Nanobody designs against the mRNA interferase YafQ

The target is YafQ from Actinomycetes: MPEREIAYRPAFLRDVKRLKRKHYDMEALKTAIQAVADRRADWLRQHRDHQLTGNLSAYRELHIAADWLLLYTIESDGTLVLARTGSHDQLL

The starting nanobody, numbered sequentially rather than by an antibody scheme: QLQLVESGGGLVQAGGSLRLSCTASGSVDYMGWFRQGPGKEREFVAYILLLFDIMYYADSVKGRFTISRDNAKNTLYLQMNSLKSEDTAVYYCAASEGYRWSNLVWGKGTRVTVSS

A model of the two together, with the target as the first chain:
């Protein structure tokens, strides 16, 4: 079994389809997802993984690249839930 | 209702190879394989998150088993190489059409027997 089960919200799928049409590097997104799922601490630190504040405090974010975020949550059972991906202005 | 049809099980000599197939009756987000050996609990073998081709394998099969797929046919394959007697089991296909690996739909299973 992977370190974490992976789930995603419908909004995440819509975000991915949009980024594919704009020719974003889907291998970079895949790498980021695997890093969270496998708890790769050094990778996460390098990509500024952190908990958000305020009304978004349930979410964590990391930076895939310049102005490209992955928003996610970890459920109480350890499941990784992919919430949103895209630019800061689109997500925040 | 989603249905899974497995095939490819059989008797094979140790060191041999076998390929299992599983065809889903509709589009799914997750597919994978589990197995249950004699007197043992069902255990995870491999799965794929189809959106990104993210694949995971149990440690006991890494390097020997390979998952692959044919999207046009909604079919998942399990190529099993270098088979050992410990691989003897009923192999079950599993899938989820939701956005998570839960509430799995199961196939009927296909028996693999590895003789020495």
């Amino acid at each position: 079994m992977p370190e974490r089960e992976i789930a995603y919200r419908p909004a995440f799928l819509r975000d991915v389809k949009r980024l594919k049409r704009k020719h974003y590097d889907m291998e970079a997104l895949k790498t980021a997802i695997q890093a969270v799922a496998d708890r790769r601490a050094d990778w996460l630190r390098q990509h500024r993984d952190h908990q958000l504040t305020g009304n978004l405090s349930a979410y964590r974010e990391l930076h895939i690249a310049a102005d490209w975020l992955l928003l996610y949550t970890i459920e109480s059972d350890g499941t990784l839930v992919l919430a949103r991906t895209g630019s800061h202005d689109q997500l925040l | 209702q989603l249905q899974l049809v497995e095939s490819g099980g059989g008797l094979v000599q140790a060191g041999g190879s076998l390929r299992l197939s599983c065809t889903a009756s509709g589009s799914v987000d997750y597919m994978g394989w589990f197995r249950q050996g004699p007197g043992k609990e069902r255990e995870f073998v491999a799965y794929i998150l189809l959106l990104f081709d993210i694949m995971y394998y149990a440690d006991s099969v890494k390097g020997r088993f390979t998952i692959s797929r044919d999207n046009a046919k909604n079919t998942l394959y399990l190529q099993m190489n270098s088979l050992k007697s410990e691989d003897t089991a009923v192999y079950y296909c599993a899938a989820s059409e939701g956005y998570r690996w839960s509430n799995l739909v199961w196939g009927k299973g296909t028996r693999v027997t590895v003789s020495s």

Every structure and outcome here is a model's prediction, and none is an experimental measurement.

We begin with Y99M, which ranks about level with the starting nanobody, our first parent. Like tyrosine, methionine rests against the target's Tyr8 and Pro10. The hydrogen bond to Tyr8 joins two backbones, which probably explains why it survives the swap. We keep the parent.

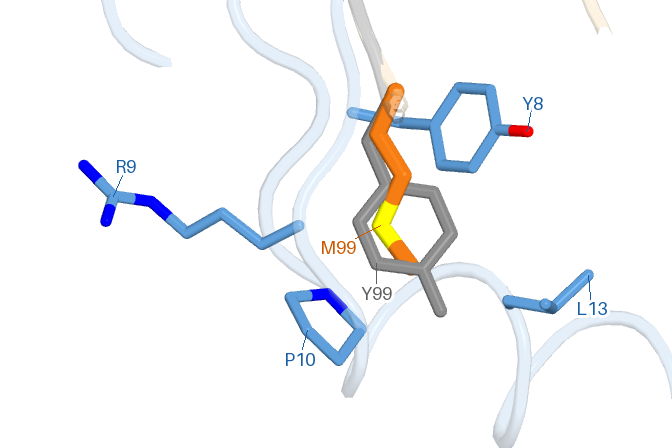
Y99M near target Tyr8, Pro10 and Leu13, with the old side chain gray, the new one orange and target residues blue. Dashes in these pictures mark polar contacts in a single prediction; the description keeps to bonds found in a majority of the models.

Next come F52Y, Y56F and R100V together, and the predicted loss is large. In the parent, Phe52 sits among the target's hydrophobic Phe12, Val16, Leu29 and Ile33. Binder Tyr56 touches target Pro2, and binder Arg100 forms a salt bridge with target Glu75. The variant cannot be placed reliably, and we cannot blame any one change.

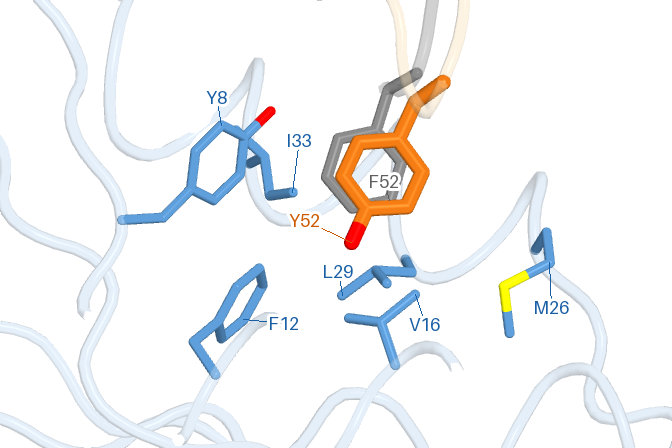
F52Y among target Phe12, Val16, Leu29 and Ile33.

Combining D29M, F52E and Y56I is computed to be strongly unfavorable. The binding geometry is uncertain, but burying a charge in that hydrophobic patch is plausibly costly, as is giving up binder Asp29's hydrogen bond to target Tyr8.

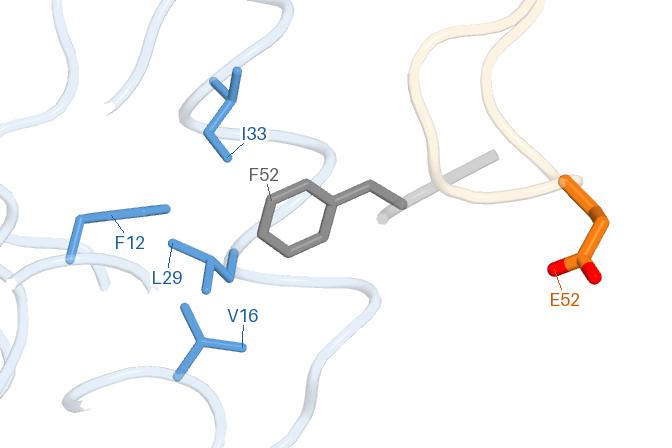
F52E laid onto the parent's pose, beside target Phe12, Val16, Leu29 and Ile33.

With D29N, predicted affinity increases. Asparagine touches and hydrogen-bonds to target Tyr8 just as aspartate does, so the contacts don't explain the gain, though removing the charge may help. This design becomes the parent.

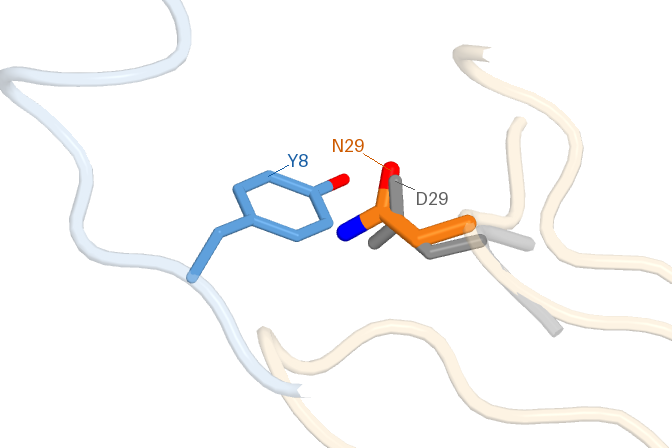
D29N beside target Tyr8.

Y30I ranks far lower. Binder Tyr30 hydrogen-bonds to the backbone of target Ile6 and lies against Tyr8 on the same strand. Isoleucine makes no lasting contact, and the neighboring binder Asn29 also lets go of Tyr8.

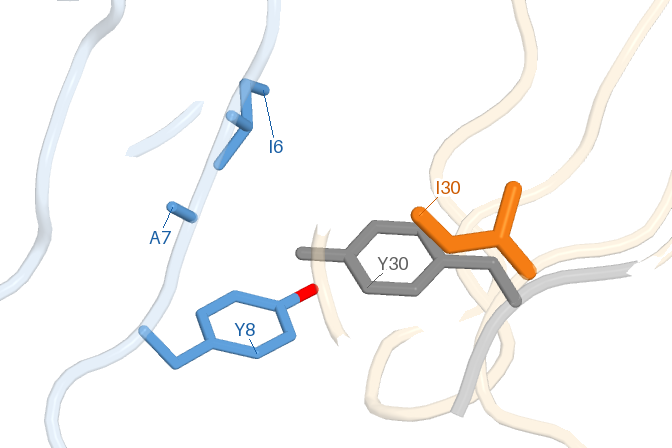
Y30I beside target Ile6, Ala7 and Tyr8.

Y30N brings a large predicted loss. Asparagine can form hydrogen bonds, but it only grazes target Ile6 and Tyr8, presumably because it is too short. A new salt bridge from binder Arg100 to target Asp77 does not compensate.

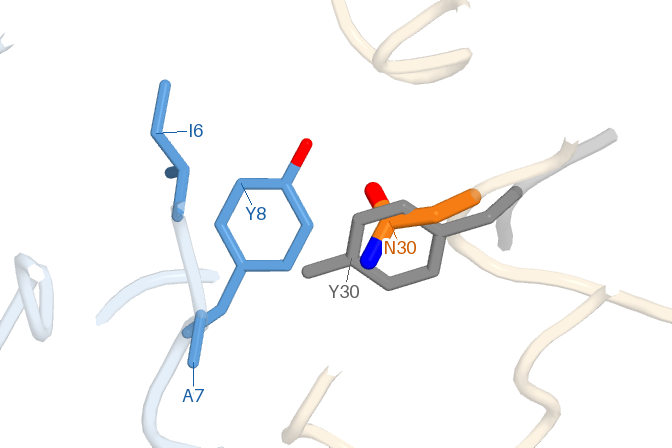
Y30N beside target Ile6, Ala7 and Tyr8.

When Y30D, Y47S and Y99I come together, the modelled interface deteriorates sharply. Three binder rings disappear: Tyr30 from target Tyr8, Tyr99 from target Tyr8 and Pro10, and Tyr47, which here only brushes target Met1 and Ile6. No dependable pose emerges, and their effects cannot be separated.

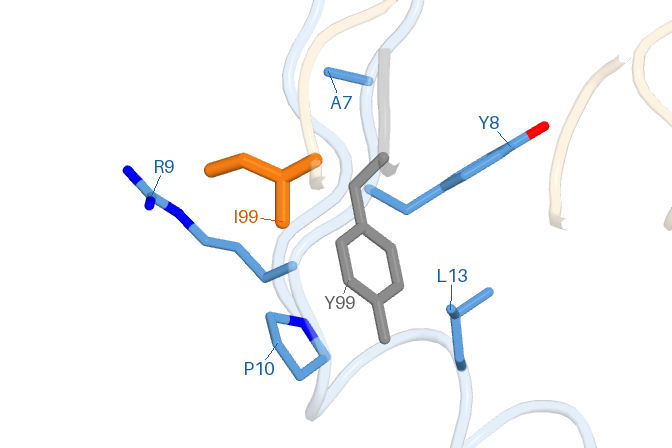
Y99I near target Tyr8, Arg9 and Pro10.

Y30L is computed to be highly unfavorable, leaving the nanobody's placement uncertain. Taken with isoleucine and asparagine, leucine suggests that neither hydrophobicity nor polarity alone suffices here. Tyrosine offers both a flat ring and a far-reaching hydroxyl.

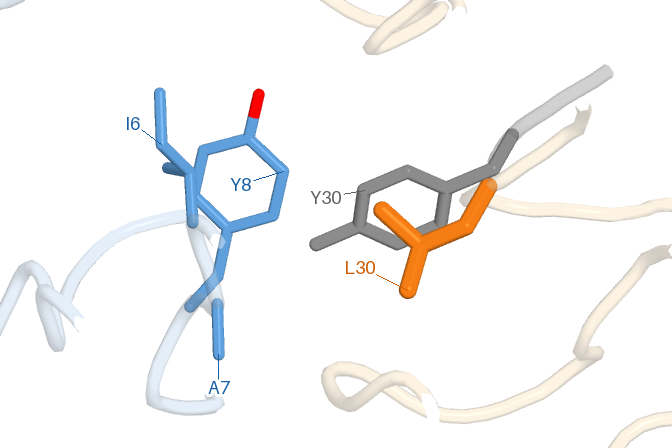
Y30L beside target Ile6, Ala7 and Tyr8.

L51V leaves predicted affinity essentially unchanged. The shorter valine keeps target Leu13 but loses Tyr8. Binder Phe52 picks up Tyr8 while leaving target Leu29 and Ile33, so these and other shifts may roughly cancel. The parent stays.

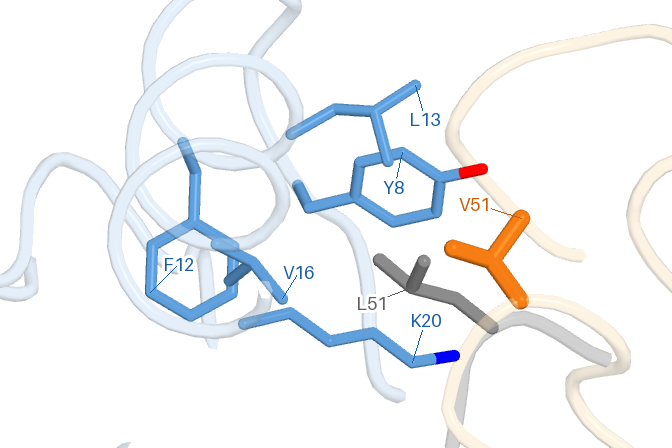
L51V near target Tyr8, Leu13 and Val16.

With F52P, predicted affinity decreases steeply. Proline touches target Leu29, Lys30 and Ile33, but no longer reaches Phe12 and Val16. It probably underfills the space between these helices, and it may also distort the binder's loop.

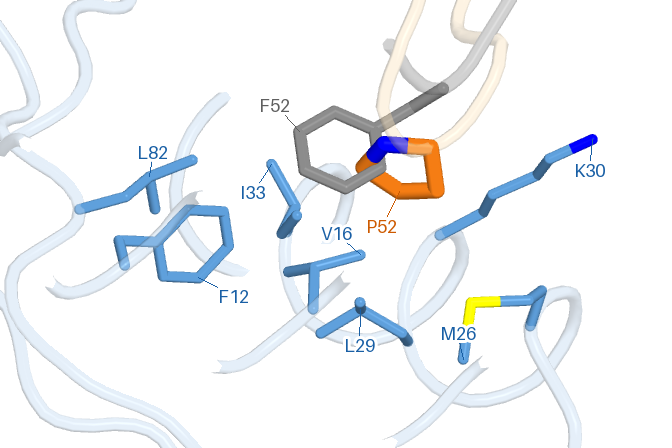
F52P among target Phe12, Val16, Leu29, Lys30 and Ile33.

F52Y on its own ranks far lower than the parent. There is no trustworthy pose to inspect, but the only addition is a hydroxyl, which likely finds little room or no polar partner in this greasy patch. This change alone could account for the earlier loss with Y56F and R100V.

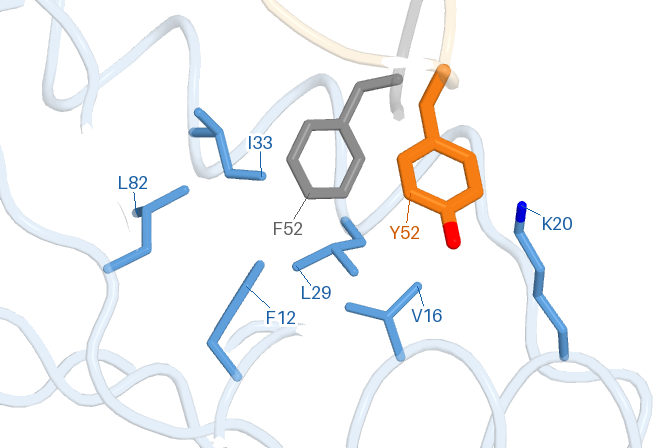
F52Y laid onto the parent's pose, near target Phe12, Val16, Leu29 and Ile33.

We return to Y99M, now in a parent carrying Asn29, and the modelled interface improves. Methionine keeps the backbone hydrogen bond to target Tyr8 and the packing against Tyr8 and Pro10, and its flexible chain also reaches target Leu13. That may help, even though binder Asn29 and Leu49 lose touch with Tyr8. The same change can evidently fare differently in different parents. We carry Met99 forward with Asn29.

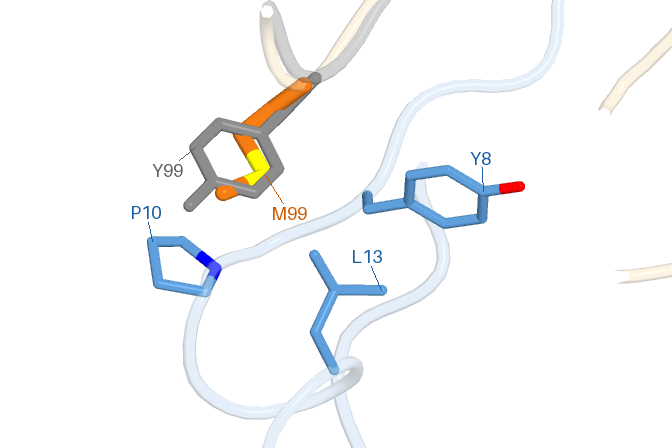
Y99M beside target Tyr8, Pro10 and Leu13.

L49M is computed to be about neutral. Leucine touches target Ile6, and the longer methionine adds Tyr8, but other contacts rearrange and binder Met99 loses target Leu13. We leave the parent as it is.

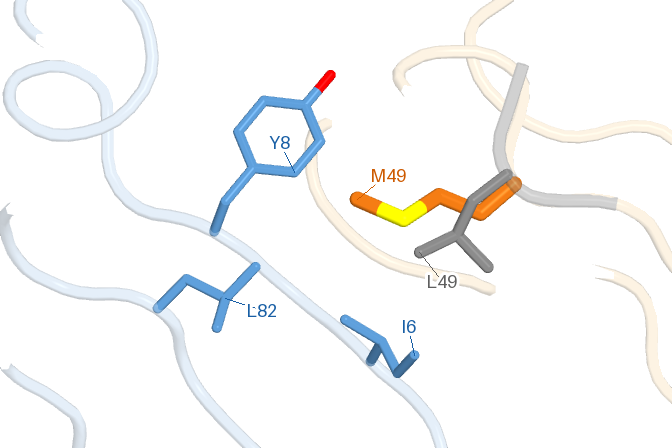
L49M near target Ile6, Tyr8 and Leu82.

Together, Y47A, L51R and Y56E produce a large predicted loss, with no reliable pose. In this parent, Tyr47 lies against target Pro2 and hydrogen-bonds to the target backbone at Arg4 and Ile6, which alanine's side chain cannot do. Binder Tyr56 hydrogen-bonds to target Asp38, which could repel glutamate, while binder Arg51 would bring a charge near target Leu13, Val16 and Lys20. Any of these could contribute.

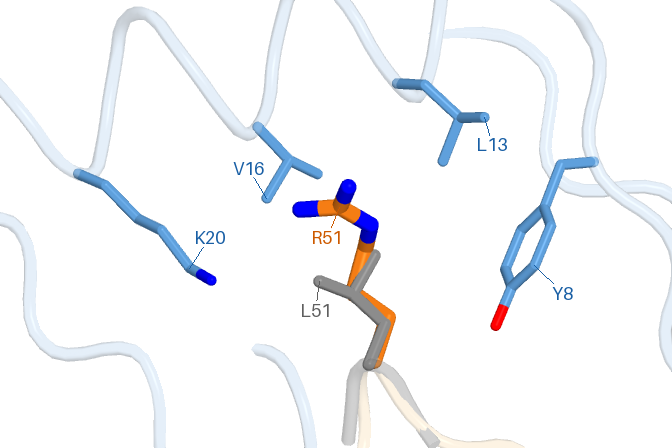
L51R laid onto the parent's pose, near target Tyr8, Leu13, Val16 and Lys20.

With R100Q, predicted affinity decreases. Glutamine still rests on target Ala7 but, being neutral, cannot keep the salt bridge to target Glu75. The charge therefore seems useful, and we retain arginine.

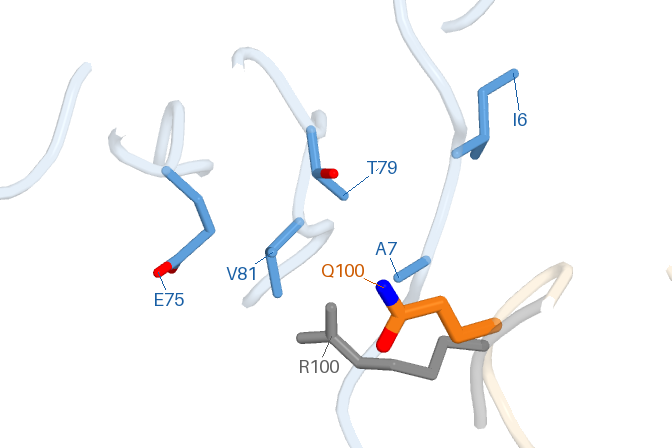
R100Q near target Ala7 and Glu75.

Y47T makes the modelled interface deteriorate greatly. Threonine merely skims target Met1, giving up tyrosine's contact with Pro2 and its hydrogen bonds to the target backbone at Arg4 and Ile6. A small hydroxyl-bearing side chain apparently cannot span the gap.

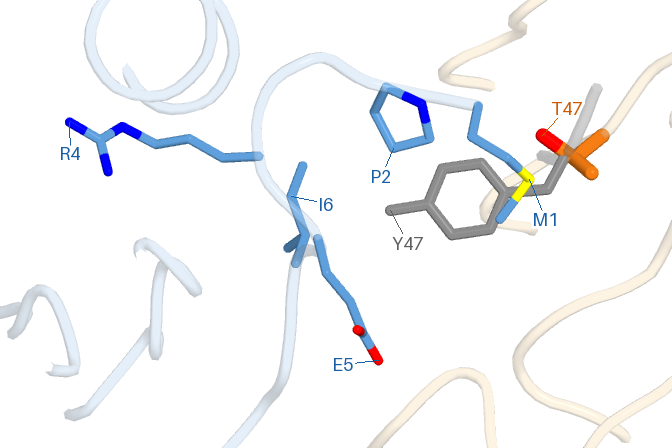
Y47T near target Met1, Pro2, Arg4 and Ile6.

Now we combine N29D, L49M and F52L, and the result is a predicted gain. Binder Asp29 touches and hydrogen-bonds to target Tyr8, where the parent's asparagine has no stable contact. Binder Met49 meets Tyr8 in place of target Ile6. Binder Leu52 keeps target Phe12 and Leu29, but loses Tyr8, Ile33 and a backbone hydrogen bond to Lys30, while binder Leu51 settles against Tyr8 and Phe12. Closer packing around Tyr8 may explain the gain, but no single change can take the credit. We keep all three.

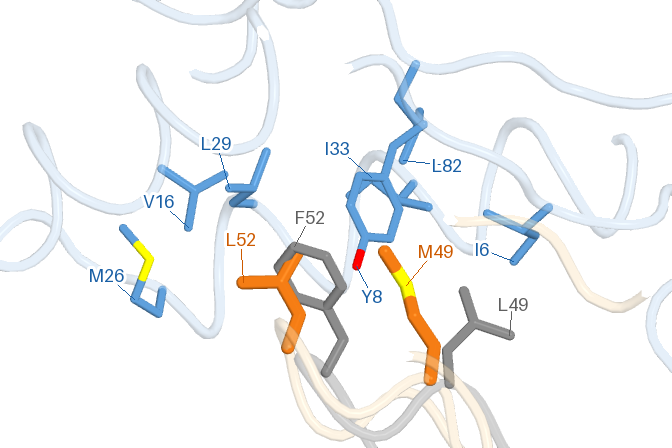
F52L and L49M near target Ile6, Tyr8, Leu29 and Ile33.

This design is the best overall, ranking far higher than the start with a confidently modelled interface. Because position 29 is aspartate again, it differs from the start only by L49M, F52L and Y99M: QLQLVESGGGLVQAGGSLRLSCTASGSVDYMGWFRQGPGKEREFVAYIMLLLDIMYYADSVKGRFTISRDNAKNTLYLQMNSLKSEDTAVYYCAASEGMRWSNLVWGKGTRVTVSS

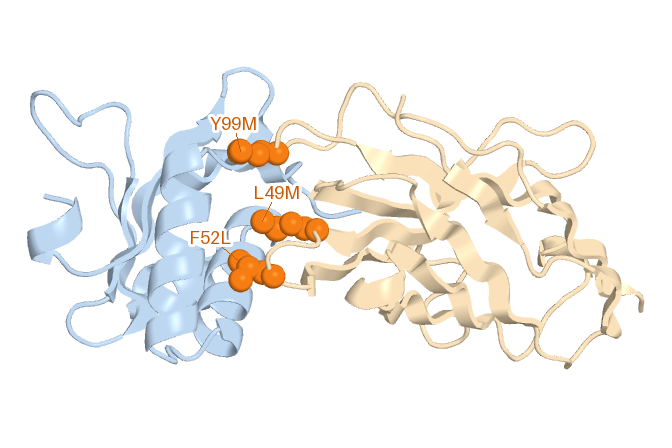
The final complex, with the target pale blue, the binder pale orange and the side chains that differ from the start as orange spheres.

So what does YafQ want from a binder? The predictions favor surrounding its Tyr8, here with the binder's Asp29, Tyr30, Met49, Leu51 and Met99. They favor tyrosines at binder positions 30 and 47, long enough to reach the target's N-terminal segment, and a positive charge at 100 facing target Glu75. At binder position 52 they favor a sizable, wholly nonpolar side chain against the helices: phenylalanine, or leucine alongside its companion changes.

Other binder positions allow some choice, depending on their neighbors: aspartate or asparagine at 29, leucine or methionine at 49, and leucine or valine at 51. At 99, methionine matches or outranks tyrosine while preserving the backbone pairing. What the predictions disfavor is shrinking Tyr30 or Tyr47, neutralizing Arg100, or putting a polar group or a proline at position 52.